A nanobody against a Bacillaceae thioesterase

The target is a thioesterase from Bacillaceae, an enzyme that hydrolyzes thioester bonds. The site is a patch of helix, strand and loop where acidic and hydrophobic side chains lie together.

Target sequence, possibly a single domain: METIFTLQTQKEDIDSLGHVNNCRYVKFLEDARVNWYEKCGLSLNDFQEMDIGTVVLKMEVLYLKEATLGDHLKVITRPEFLGNTSFVFKQDIYNQFDEHITDAKVTMVMFDTLLRKSIKVIDQFAQYFK

Starting nanobody: QVQLQESGGGLVQAGGSLRLSCAASGTTFEIYSMGWYRQAPGKEREFVATIFRKGRAVYADSVKGRFTISRDNAKNTVYLQMNSLKPEDTAVYYCAVQSLEDPTAQYWGQGTQVTVSS

Modelled complex:
Amino acid sequence: METIFTLQTQKEDIDSLGHVNNCRYVKFLEDARVNWYEKCGLSLNDFQEMDIGTVVLKMEVLYLKEATLGDHLKVITRPEFLGNTSFVFKQDIYNQFDEHITDAKVTMVMFDTLLRKSIKVIDQFAQYFK
Amino acid sequence: QVQLQESGGGLVQAGGSLRLSCAASGTTFEIYSMGWYRQAPGKEREFVATIFRKGRAVYADSVKGRFTISRDNAKNTVYLQMNSLKPEDTAVYYCAVQSLEDPTAQYWGQGTQVTVSS
């Protein structure tokens, strides 16, 4: 399942040079992953009630082009690879001109917060990896 | 060695109901989750429903609102109440469990046939 998460850059995203701060791109990628989980039917509250979560094991990010205030960004999130306790997203950010802003691969681990153990990727997510 | 015994399968007309049961025996380990999966001829096995140790249940989109999973911890038994059955629900239904000791692995039953006629 591929999802599209849209946002418009705000003043708090912008550094003193008038460009989006590079840490904000990581936040945009995170928000898009939360949206992907919600499209699977699991809110952050559902994660808390189940005592499960995801943690980032590895993030590879290419900053291809700058974004500025008022840009309309699309964050595309798609399943890339399924392991036993880990899974990988491919995430890409495009601006309103369809220019490639950010290229990312994000490796997640499924985790039980009470047991403090990695667990098998839940079927709500695993079913979308081929 | 864990043994899983499914029961309750059979033939039912569309719109009907069935209740599947699965009992886990032969082990002293604690169960992390119990669930149901199904496999139709020529298709890959698919997730149906899972119930976690705290009682939270999760469902595949294709069965949400029609199927209800529950568990009886005293009997180490999981149930699947299947209502409003459709011919597309025809499959072999498998019970699966994850142990608390190793929640990265699953144990599988042998399956029970459910056939829904039109």

All structures and binding outcomes are computational estimates, and none has been measured. Numbering runs sequentially along each chain, without an antibody scheme. Each variant substitutes residues in the best nanobody design so far and is compared with it.

The first variant combines Tyr32→Trp in CDR1 with Leu100→Met in CDR3, and predicted affinity is lower. Tyr32 hydrogen-bonds to the target's Asp112 and rests against Leu115 and Ile119, while Leu100 also touches Leu115. The larger indole may fit poorly, but the variant has no reliable pose to show this.

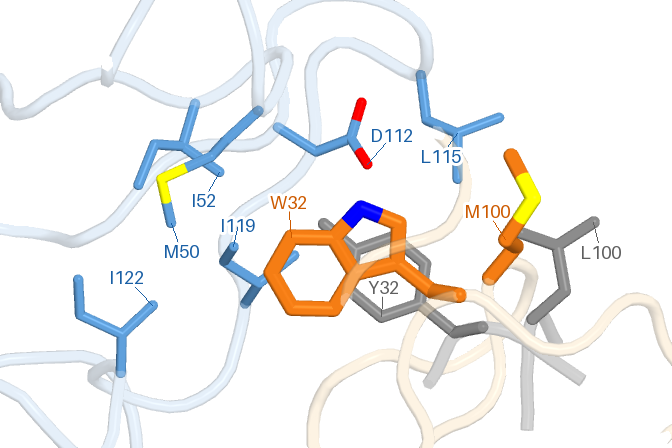
Tyr32→Trp and Leu100→Met near target Asp112, Leu115 and Ile119, with old side chains gray, new ones orange and target residues blue. Each close-up shows one of several predicted models, with close polar atoms joined by dashes; the text counts only contacts that most of the models share.

Pro103→Met with Thr104→Met, both in CDR3, is predicted to be harmful. Pro103 lies against target Ile119 and shares a backbone hydrogen bond with Lys120, and Thr104 meets target Asn84 and Thr85. The new pose is uncertain; two flexible methionines may loosen the loop.

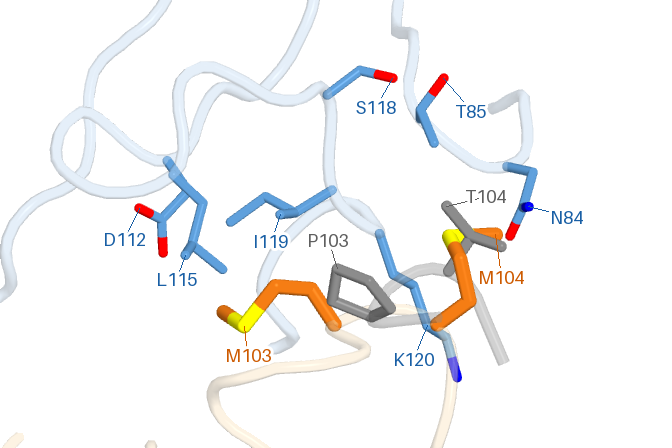
Pro103→Met and Thr104→Met near target Asn84, Thr85, Ile119 and Lys120.

Lys54→Arg and Arg56→Lys in CDR2 give a predicted gain. Both salt bridges survive, from position 54 to target Asp51 and from position 56 to target Asp46. Arg54 also packs against Asp51, and the nanobody's Arg53 gains a bridge to it. The exchange appears to arrange the same charges better, and both substitutions are kept.

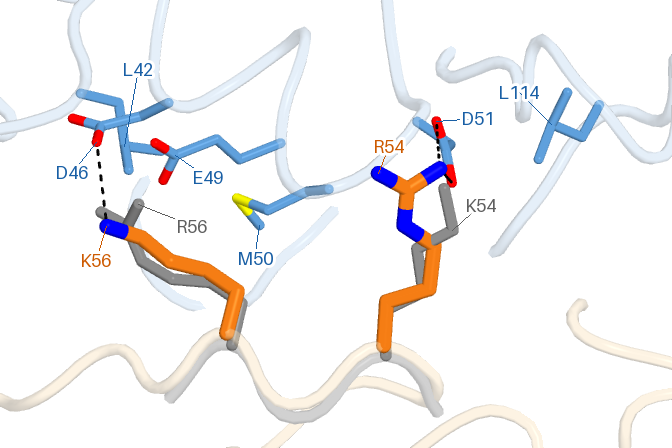
Arg56→Lys and Lys54→Arg near target Asp46, Met50 and Asp51.

With Thr50→Gly and Tyr59→His in CDR2 and Gln98→Glu in CDR3, predicted binding is greatly reduced. The original residues only graze target Asp123, Gln124 and Lys120, respectively, and no dependable pose emerges. Such marginal contacts do not explain so large a loss.

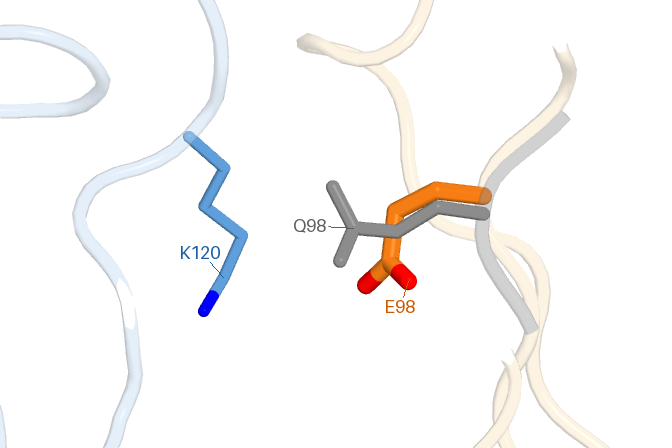
Gln98→Glu near target Lys120.

Pairing Tyr32→Phe with Arg54→Gln lowers predicted affinity. Phenylalanine lacks the hydroxyl that bonds to target Asp112, and glutamine lacks the charge that pairs with target Asp51. Either omission could matter, though the variant cannot be placed with confidence.

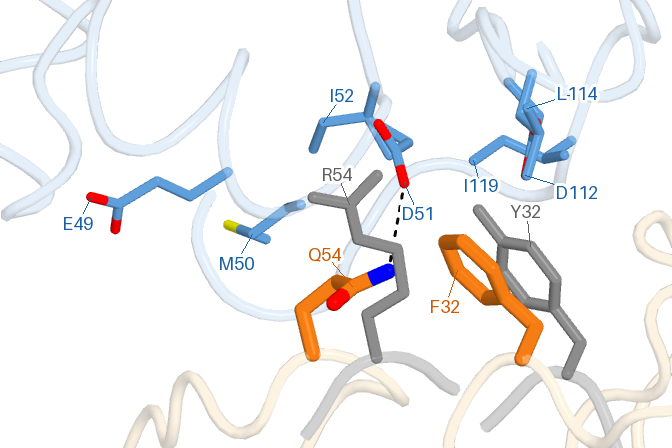
Tyr32→Phe and Arg54→Gln near target Asp51, Asp112 and Ile119.

Tyr32→Ile together with Arg53→Lys in CDR2 brings a predicted loss. Ile32 makes no lasting contact, and Lys53 merely leans on target Asp51, where arginine bridged both Asp51 and Asp112. The backbone bond from nanobody Glu101 to target Lys117 also disappears. Asp112 thus loses two polar partners, a plausible cause.

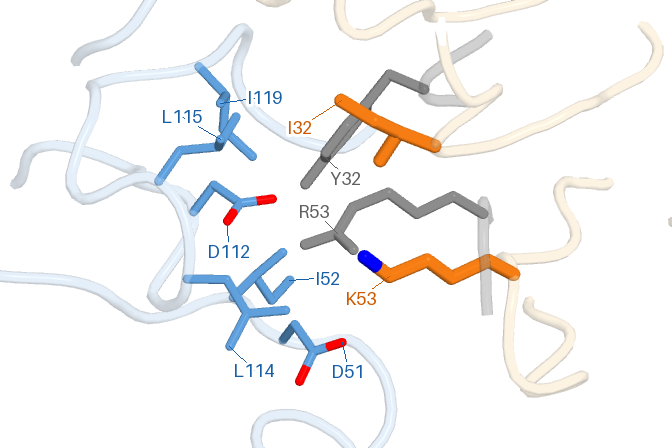
Arg53→Lys and Tyr32→Ile near target Asp51, Asp112 and Leu115.

For Arg54→Tyr with Pro103→Ile, predicted affinity is much lower, and the pose is unresolved. The pair removes a salt bridge to target Asp51 and the rigid ring beside target Ile119; their separate costs are unknown.

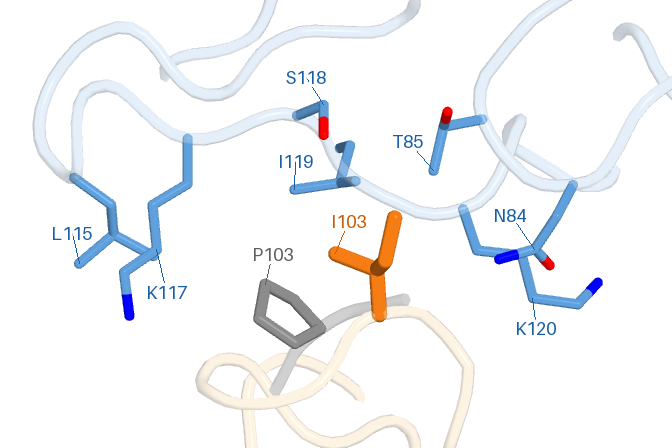
Pro103→Ile near target Ile119 and Lys120, with the variant laid onto the earlier design's pose.

Arg53→Ile and Lys56→Leu produce a large predicted loss. The original side chains form salt bridges with target Asp46, Asp51 and Asp112. No convincing pose is found, but hydrocarbon side chains would leave these carboxylates less well compensated as binding displaces water.

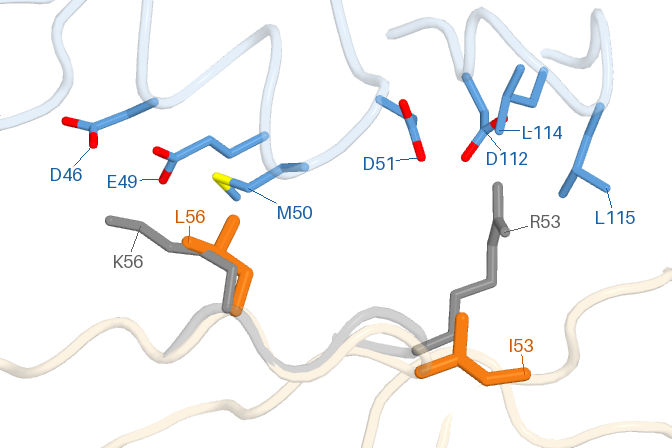
Lys56→Leu and Arg53→Ile near target Asp46, Asp51 and Asp112, with the variant laid onto the earlier design's pose.

Predicted binding is reduced by Leu100→Gly with Pro103→Phe. Glycine has no side chain to offer target Leu115, and phenylalanine puts bulk where proline met target Ile119. Both could also relax CDR3, although the pose is too doubtful to tell.

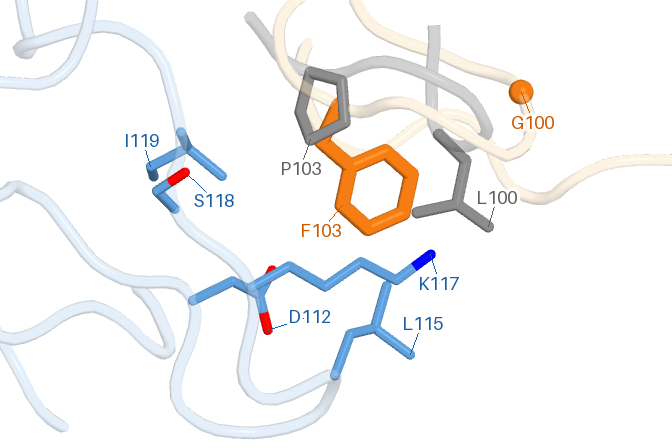
Pro103→Phe and Leu100→Gly near target Leu115 and Ile119.

Phe52→Tyr in CDR2, combined with Pro103→Glu, is predicted to be harmful and yields no trustworthy pose. Phe52 sits against target Met50 and Ile122, and tyrosine preserves its ring. Glutamate is the more drastic change, bringing charge toward the hydrophobic target Ile119.

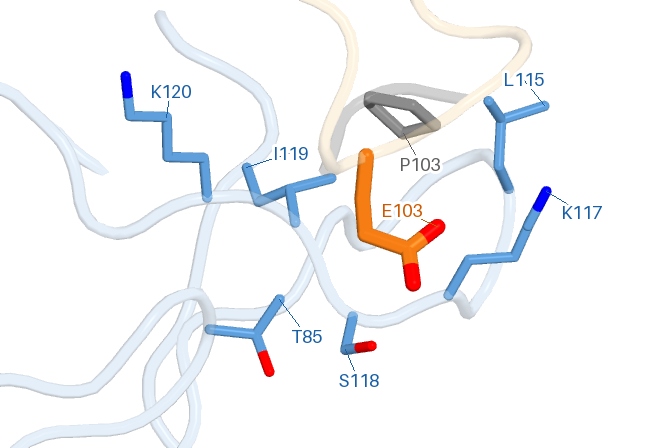
Pro103→Glu near target Leu115, Ile119 and Lys120.

With Phe52→Ile and Arg53→Asn, predicted affinity falls sharply. The variant gives up both the aromatic face against target Met50 and Ile122 and the charge serving Asp51 and Asp112. The shorter replacements may reach neither, but their placement is uncertain.

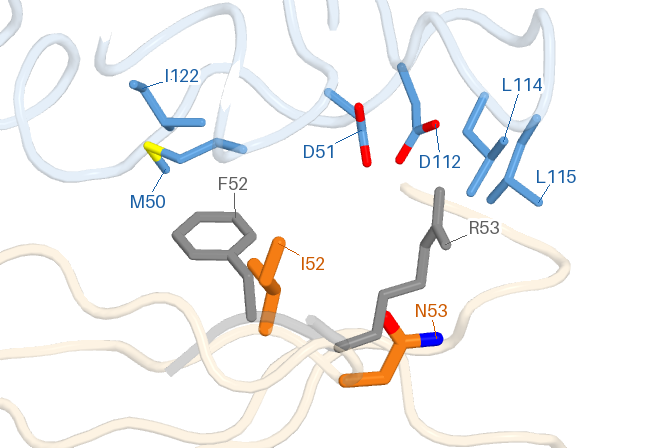
Phe52→Ile and Arg53→Asn near target Met50, Asp51, Asp112 and Ile122.

Leu100→Gln with Pro103→Gln gives a predicted loss. Gln100 only brushes target Leu115 and its surroundings, while Gln103 trades proline's contacts for a hydrogen bond to target Asp112. The nanobody's Tyr32 leaves Asp112, Leu115 and Ile119 and bonds to the backbone of target Met50. The new bonds apparently do not repay the lost contacts.

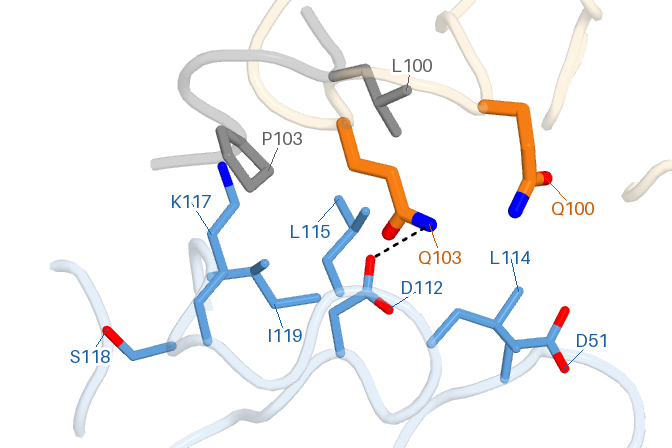
Pro103→Gln and Leu100→Gln near target Asp112, Leu115 and Ile119.

When Phe52→Tyr is paired with Arg53→Lys, predicted binding is improved, and both are carried forward. Tyr52 still lies against target Met50 and Ile122, and Lys53 bridges Asp51 and Asp112, so the contacts do not reveal the source of the gain. Each substitution appeared earlier in a losing pair, which suggests that Pro103→Glu and Tyr32→Ile were the liabilities there.

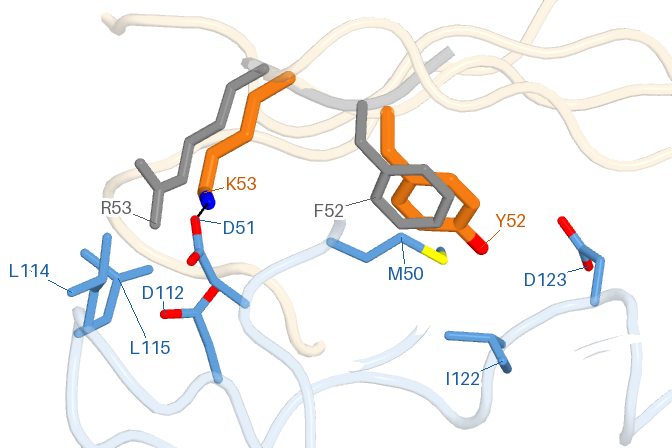
Arg53→Lys and Phe52→Tyr near target Met50, Asp51, Asp112 and Ile122.

Thr28→Ser in CDR1, Tyr32→Lys and Leu100→Glu are together predicted to be helpful, and all three are kept. The pose shifts. Lys32 forms a salt bridge with target Asp112 and a hydrogen bond to the Met50 backbone, plausibly suiting this acidic spot better than tyrosine. Position 28 makes no steady contact before or after, and Glu100 leaves target Leu115 for a potentially repulsive place near Asp51.

The shift brings the nanobody's Lys56 to the backbone of target Gly41, its Tyr59 backbone to Gln124 and its Pro103 to Leu115. Meanwhile, nanobody Thr50, Tyr52 and Lys53 lose contacts with target Asp123, Ile122 and Asp51, respectively. No single substitution can be credited.

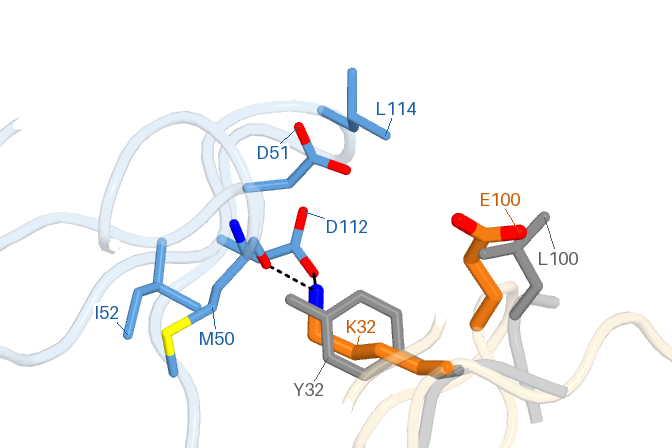
Tyr32→Lys and Leu100→Glu near target Met50, Asp51 and Asp112, with the old binder laid onto the new pose.

Predicted affinity is higher with Arg54→Tyr and Val58→Leu in CDR2, and both are retained. Arg54 had engaged target Glu49 and Asp51; Tyr54 instead hydrogen-bonds to Asp46 and packs against Glu49 and Met50. Leu58 keeps valine's contact with target Gln124 and also reaches Leu42. The nanobody's Lys56 leaves target Met50, and Glu100 no longer crowds Asp51. Added packing and less repulsion may outweigh the lost salt bridge. Arg54→Tyr was earlier part of a large predicted loss, so its partner substitution or the pose probably matters.

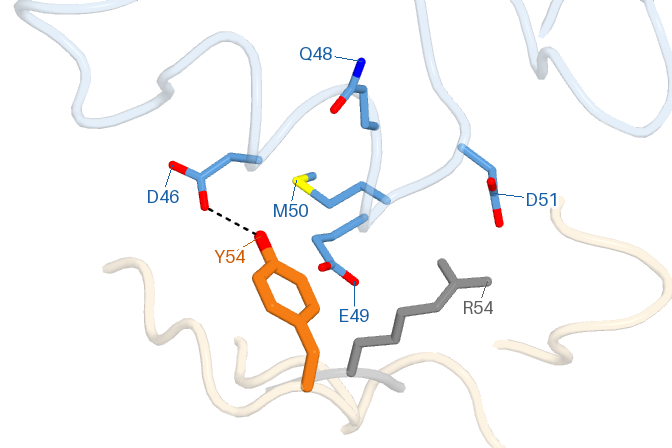
Arg54→Tyr near target Asp46, Glu49, Met50 and Asp51.

Tyr52→Gln, Tyr59→Ser and Pro103→Arg are predicted to be very harmful. Tyr52 covers target Met50, the Tyr59 backbone now bonds to Gln127, and Pro103 rests on Asp112 and Leu115. Losing three rings may disturb both packing and loop shape, but no credible pose is available to confirm it.

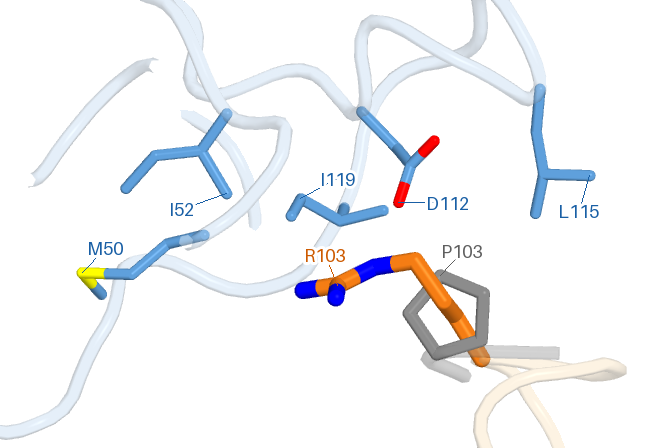
Pro103→Arg near target Asp112 and Leu115, with the variant laid onto the earlier design's pose.

The best design overall carries Thr28→Ser, Tyr32→Lys, Phe52→Tyr, Arg53→Lys, Lys54→Tyr, Arg56→Lys, Val58→Leu and Leu100→Glu. Its predicted binding is far better than the starting nanobody's, although its modelled interface is only moderately certain.

Final sequence: QVQLQESGGGLVQAGGSLRLSCAASGTSFEIKSMGWYRQAPGKEREFVATIYKYGKALYADSVKGRFTISRDNAKNTVYLQMNSLKPEDTAVYYCAVQSEEDPTAQYWGQGTQVTVSS

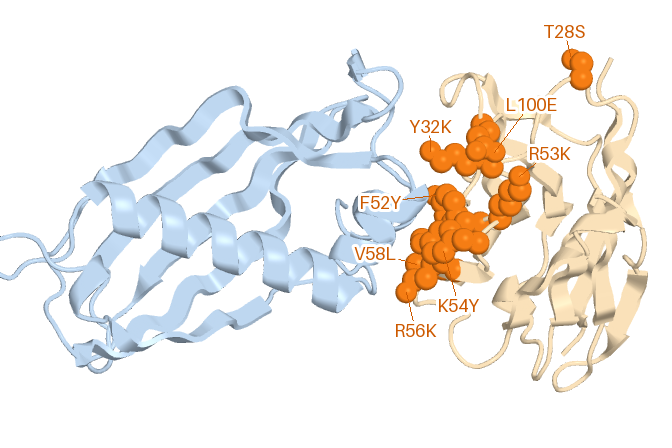
The whole final complex, with the target pale blue, the nanobody pale orange and side chains that differ from the start as orange spheres.

The predictions favor positive charge against this target's aspartates, with nanobody Lys32 facing Asp112 and Lys56 facing Asp46. They also favor a basic residue at position 53, although it has no prominent contact in the final model. Around target Met50 they favor aromatic rings at positions 52 and 54, the latter with a hydroxyl for Asp46, and leucine at 58 extends the packing to target Leu42. At the other edge, nanobody Tyr37 and Phe47 meet target Asp123, the Tyr59 and Asp61 backbones bond to Gln127, and Asp61 also engages Tyr128.

Proline is favored at position 103, against target Asp112 and Leu115, since every variant replacing it has lower predicted affinity. The predictions also argue against hydrophobic replacements at 32, neutral residues at 53 or 56, and losing the ring at 52. Because no substitution was tried alone, these preferences are inferences from combinations.